# Substitutions in a nanobody against a bacterial DUF1842 domain-containing protein

Target, a bacterial DUF1842 domain-containing protein: MSTQSNLAGAYLAQGTIGNVGMPGAPIVHFSFVVVPSQHKVSGAVQITQATENGNYSGQVTGTLYATGLGNVTQIVAVKGTIHSEGVMPIEIPFEAHLAIDGSWNGTGGFSYANTHVESVPVTSK

Starting nanobody, numbered sequentially along the chain: EVQLVESGGGLVQPGGSLTLSCAASGFTVDDAFMAWYRQAPGKKRELVAGILKEWQKFYMDSVKGRFTISRDNAKNSVYLQMNSLRAEDTAVYYCARVDPGDSYSGSNIHWGQGTLVTVSS

All structures and changes in binding described here are computed predictions, with none measured in the laboratory.

## The CDR3 loop

The first variant carries G101H in the binder's CDR3, where the backbone of G101 forms hydrogen bonds with the backbone of target L64 and A66. It is predicted to bind far worse than the starting design. The model finds no reliable placement for the nanobody, possibly because an imidazole ring prevents the close approach that backbone pairing needs. The starting design remains the template, meaning the best design so far and the basis of the next variant.

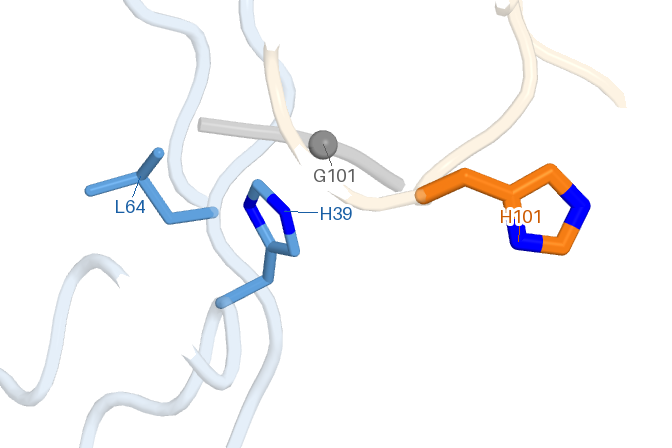
G101H near target H39 and L64, with the old side chain in gray, the new one in orange and target residues in blue. These views use one predicted model apiece and draw its polar contacts as dashes; the text follows the consensus of the predictions, so the two can differ.

Y104L replaces a CDR3 tyrosine that rests against target G68. The predicted effect is neutral, and the template keeps Y104. The leucine makes no consistent contact with the target, which suggests that the ring's contact with G68 contributes little in this design.

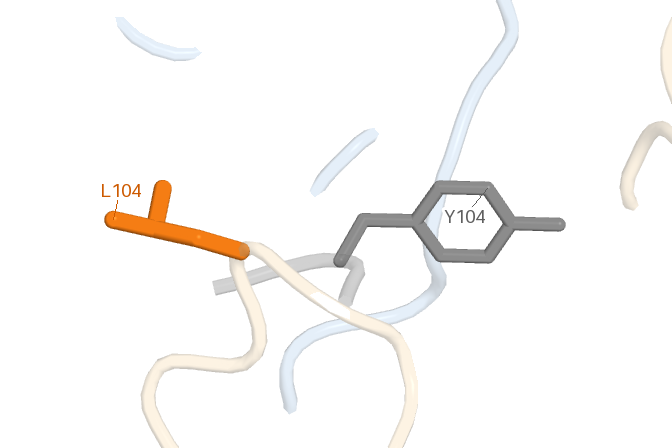
Y104L, with the old binder superimposed on the new pose and no target residue near enough to be drawn.

Binder D102 lies against P36, in a helix of the target, and D102G removes its side chain. By the model, this variant is about as likely to bind as the template, which is unchanged. G102 only grazes target H39 and A66, so neither the negative charge nor the contact with P36 appears essential.

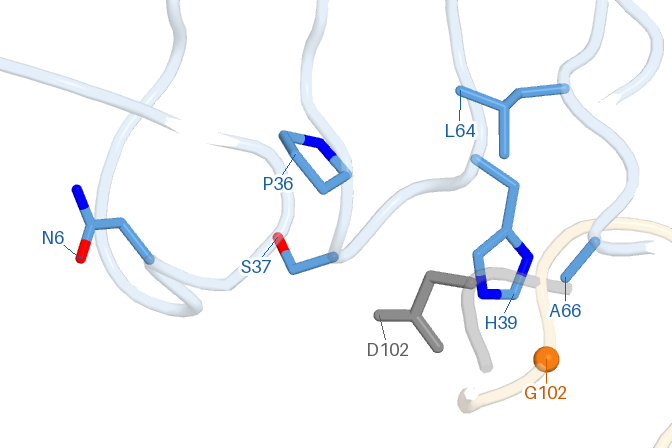
D102G with target N6, P36, S37, H39, L64 and A66.

G101R puts a long, positively charged side chain on the binder residue that pairs with target L64 and A66. The predicted effect is strongly negative, and glycine is retained. No dependable pose emerges. Arginine is more flexible than histidine, but that freedom apparently does not let it fit where the backbones meet.

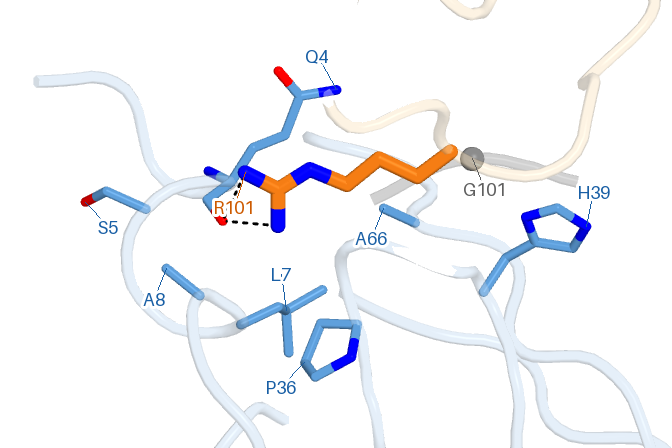
G101R among target residues including L7, P36, H39 and A66.

## CDR2 beside target E95

In CDR2, W55H exchanges a tryptophan that packs against target E95 for a smaller, more polar ring. The variant is predicted to bind better and becomes the template. H55 forms a hydrogen bond to E95, as does the neighboring binder residue Q56, while binder V98 gains contact with target Y65. A carboxylate is plausibly better served by hydrogen-bond donors than by a bulky indole lying against it, although the adjustments elsewhere may also contribute.

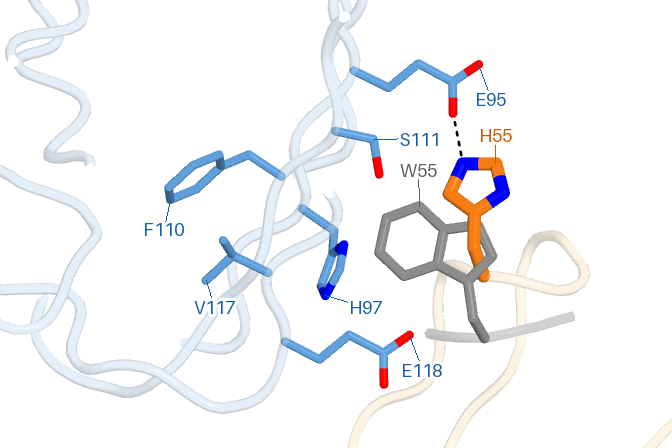
W55H with target E95, H97, F110, S111, V117 and E118.

## CDR3 along target residues 63 to 68

On the template carrying H55, G101D introduces a short acidic side chain where the binder's backbone bonds to target L64 and A66. This variant is much less likely to bind, by the model, and is set aside. Its position on the target is uncertain. Since aspartate fares like arginine, the sign of the charge is unlikely to be the cause.

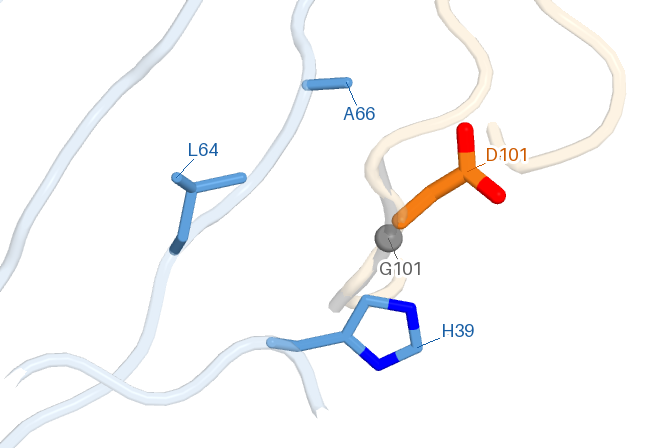
G101D beside target H39, L64 and A66.

D102T places a small, uncharged side chain at a binder position that now touches both P36 and H39 of the target. Predicted binding is essentially unchanged, so D102 stays. The threonine forms a hydrogen bond to the backbone of target P36 and lies against P36 and L64. These contacts may simply compensate for those of the aspartate: a new hydrogen bond need not be a net gain, because its partners give up bonds to water.

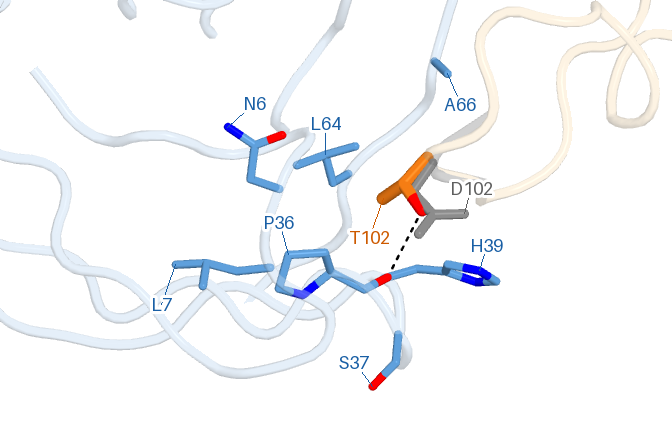
D102T among target residues including P36, S37, H39 and L64.

Binder N108 forms a hydrogen bond to the backbone of target A66, and N108E replaces its amide with a longer, acidic side chain. The variant is predicted to bind about as well as the template and is not carried forward. E108 has no stable contact, but binder S107 now rests on A66 and bonds to its backbone, which may make up for the loss. Binder Q56 also loses its hydrogen bond to target E95, and binder L47 and F58 lose contact with target V72 and A99, respectively, with no evident net cost.

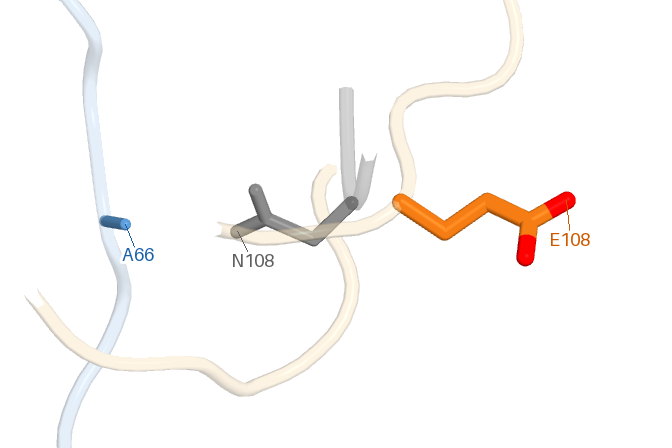
N108E next to target A66.

I109S swaps a CDR3 isoleucine that sits against target T67 for a small polar residue. The predicted effect is large and negative, and the template keeps I109. The model cannot place this variant with confidence. A likely reason is that serine lacks the nonpolar bulk with which isoleucine covers T67 and perhaps supports the loop.

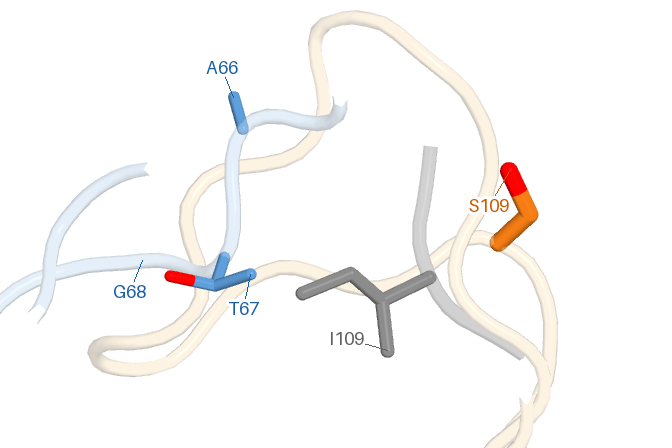
I109S, superimposed on the template's pose, with target A66, T67 and G68.

At the same position, I109K replaces the branched side chain on target T67 with a long, charged one. It is predicted to bind worse than the template and is not adopted. K109 still touches T67 and adds a hydrogen bond to the backbone of target A66. Its methylene groups may partly stand in for isoleucine, which would explain a smaller penalty than with serine.

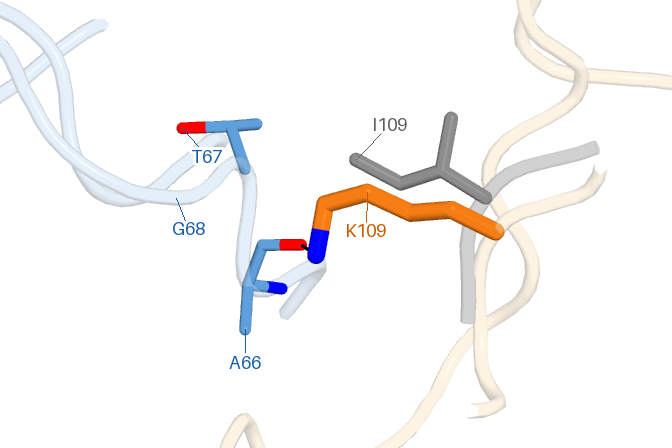
I109K with target A66, T67 and G68.

Binder P100 nestles against target H39, T63 and Y65, and P100F puts an aromatic side chain in its place. By the model, the variant is far less likely to bind, so proline stays. No reliable complex is obtained. Phenylalanine may be too large for this site, and losing proline's rigidity could also disturb the backbone pairing of the adjacent G101.

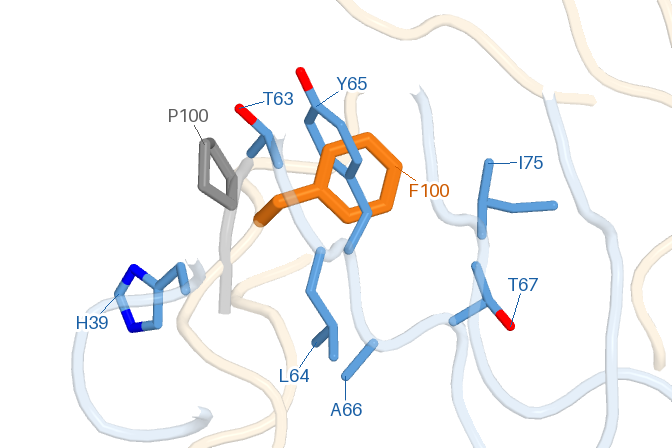
P100F, superimposed on the template's pose, with target residues including H39, T63 and Y65.

G101F adds a nonpolar ring to the binder residue whose backbone bonds to target L64 and A66. The variant is predicted to bind much worse, and the template is unchanged. The model again fails to settle on a pose, suggesting that a hydrophobic side chain fits here no better than a polar or charged one.

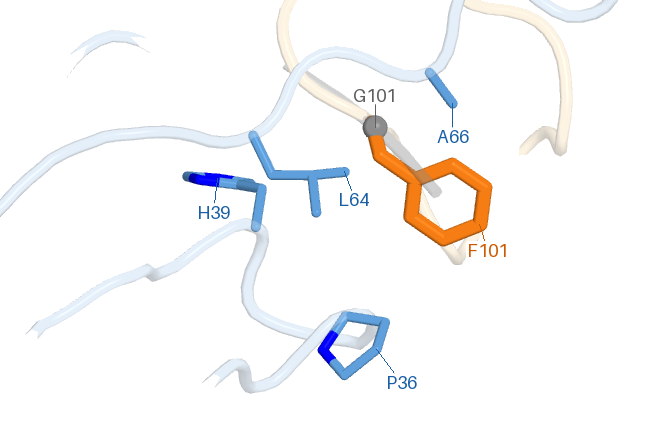
G101F with target P36, H39, L64 and A66.

G101W places an indole at that same junction with target L64 and A66. Here too the predicted effect is strongly negative, and G101 is kept. There is no trustworthy pose from which to read contacts. The shared outcome of histidine, arginine, aspartate, phenylalanine and tryptophan points to a lack of room, or to a backbone conformation that only glycine readily adopts.

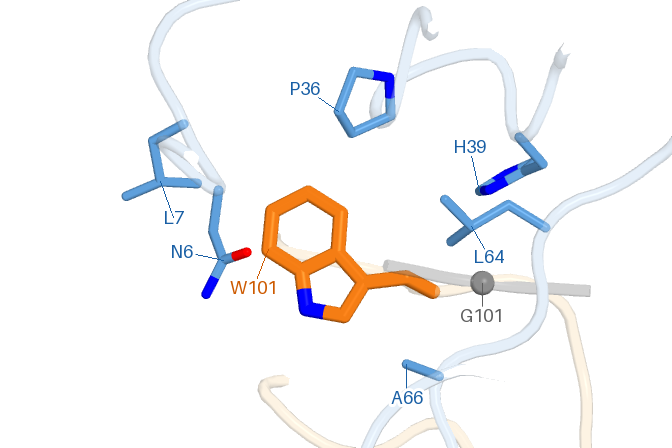
G101W among target residues including P36, H39, L64 and A66.

D102M replaces the binder aspartate lying against target P36 and H39 with a longer, nonpolar residue. The variant is less likely to bind, by the model, and is dropped. M102 contacts target P36 and L64. Loss of charge is an unlikely explanation, since glycine and threonine are tolerated; the length of methionine may instead be awkward beside the target helix.

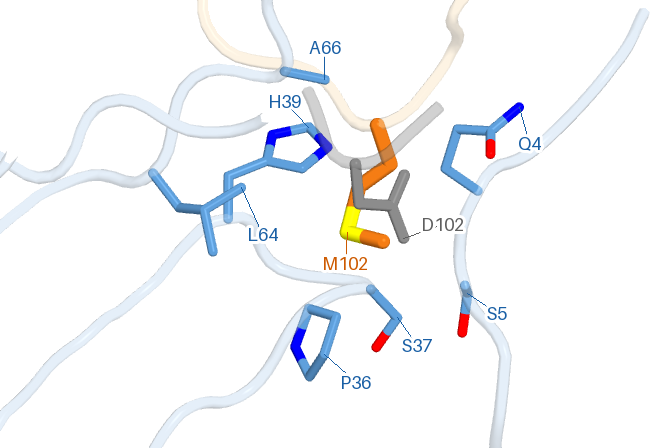
D102M among target residues including P36, S37, H39 and L64.

## CDR1 and CDR2 across the target strands

In CDR1, F33 packs against target Y65, T67 and I75, and F33L makes this side chain smaller while keeping it hydrophobic. The predicted effect is strongly positive, and the variant becomes the template, now carrying L33 and H55. L33 retains contact with Y65 and I75 but no longer reaches T67. Leucine may fit this largely nonpolar patch with less crowding than a rigid phenyl ring, even though it touches less of the target.

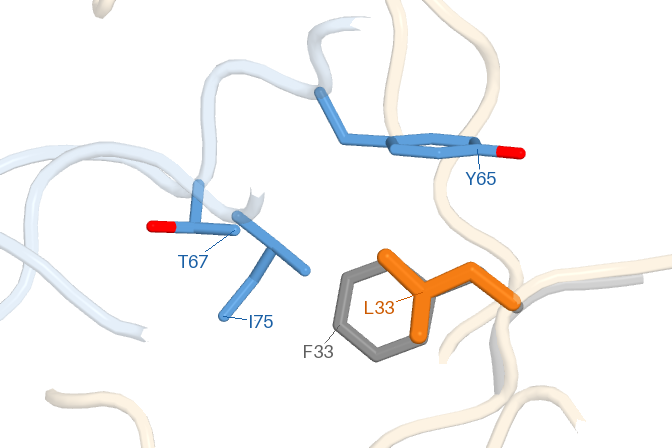
F33L with target Y65, T67 and I75.

Q56L replaces a CDR2 glutamine that rests on target H97 with a nonpolar residue of similar size. This variant is predicted to bind far worse, so Q56 is retained. L56 also lies against H97, and the contacts alone do not explain the difference. One possibility is that the polar surface around target H97 and E95 favors an amide over a hydrocarbon.

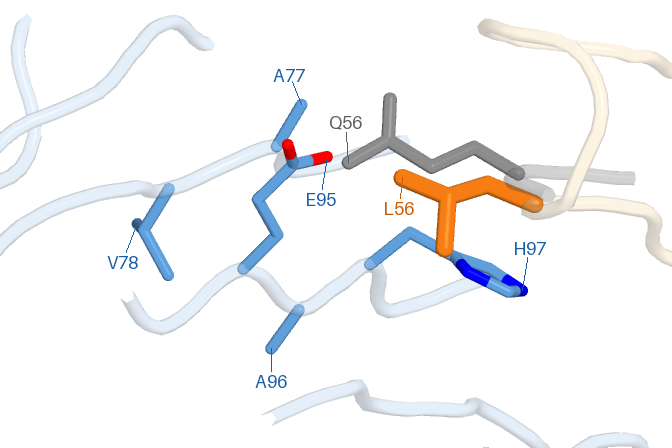
Q56L with target A77, V78, E95, A96 and H97.

The next binder residue, K57, only brushes target H97, and K57R changes its side chain while preserving the positive charge. By the model, the variant is more likely to bind, and it becomes the template. R57 has equally little contact with H97. Elsewhere, binder M60 and K64 gain contact with target V72 and S119, respectively, while binder F58 loses contact with target A99. The benefit therefore seems indirect, perhaps arising from a small shift that brings the framework against the target.

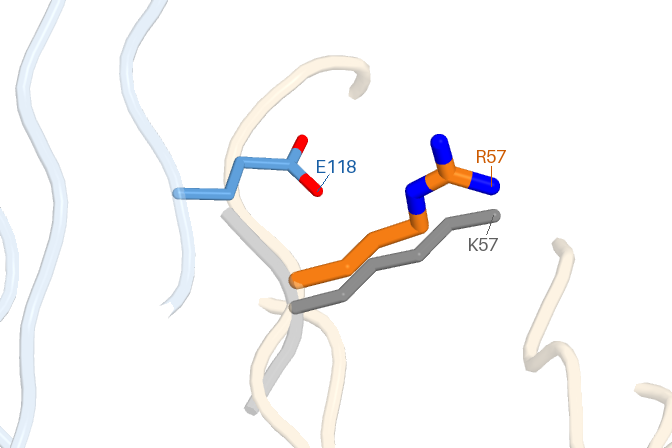
K57R with target E118.

L33F returns phenylalanine to the CDR1 position that touches target Y65 and I75, this time in the presence of R57. The predicted effect is strongly negative, and L33 stays. F33 regains contact with target T67 alongside Y65 and I75, while binder Y104 loses contact with target L69. The preference for leucine thus holds with either residue at binder position 57, consistent with the larger ring altering how the nanobody sits.

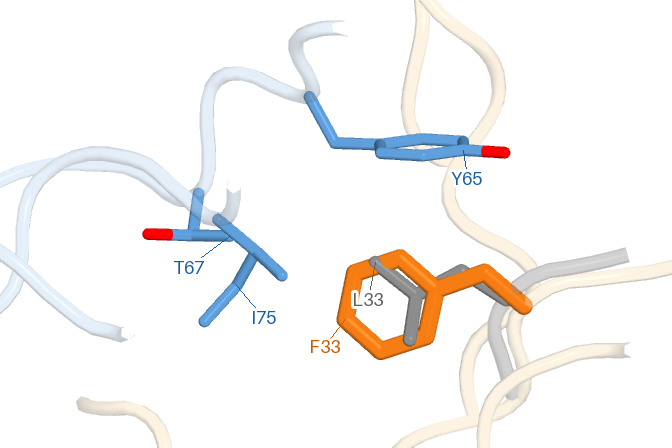
L33F with target Y65, T67 and I75.

## The interface as a whole

The best design overall carries F33L, W55H and K57R. It is predicted to bind far better than the starting design, and its interface is modelled with confidence.

Final nanobody: EVQLVESGGGLVQPGGSLTLSCAASGFTVDDALMAWYRQAPGKKRELVAGILKEHQRFYMDSVKGRFTISRDNAKNSVYLQMNSLRAEDTAVYYCARVDPGDSYSGSNIHWGQGTLVTVSS

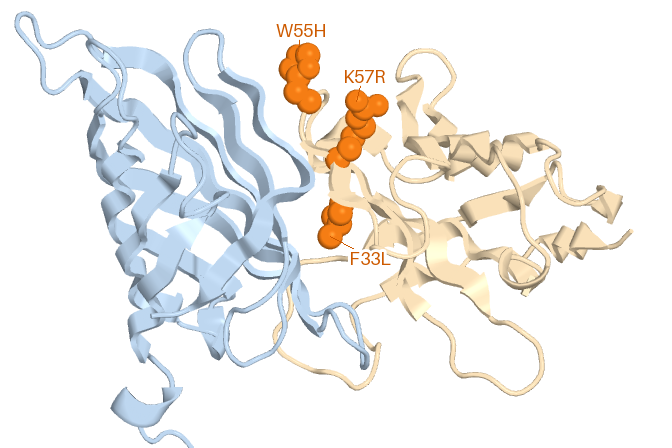
The whole final complex, with the target in pale blue, the binder in pale orange and the side chains changed by F33L, W55H and K57R as orange spheres.

The predictions favor a binder whose CDR3 runs closely along target residues 63 to 67. Binder G101 pairs with the backbone of target L64 and A66, binder P100 fits against target H39, T63 and Y65, and binder I109 supplies nonpolar bulk at target T67. Every substitution tried at these positions lowers predicted binding. Other CDR3 positions are more permissive: 102 accepts aspartate, glycine or threonine, and the single substitutions tried at 104 and 108 are neutral.

Outside CDR3, the model prefers a medium-sized aliphatic side chain at binder position 33, against target Y65 and I75, and polar residues in CDR2, near target E95 and H97. Binder Q56 touches both of the latter in the final complex. Histidine is favored at 55 and arginine at 57, although neither shows a steady target contact there, so the hydrogen bond first seen for H55 may not be its whole contribution. The binder framework also takes part, with Y37 bonding to the backbone of target T67 and with L47 and M60 resting on target V72, but no variant tests these residues.

For good predicted binding, the changes to avoid are a side chain at binder position 101, phenylalanine at 33 or 100, serine or lysine at 109, methionine at 102, and hydrophobic residues such as tryptophan at 55 or leucine at 56.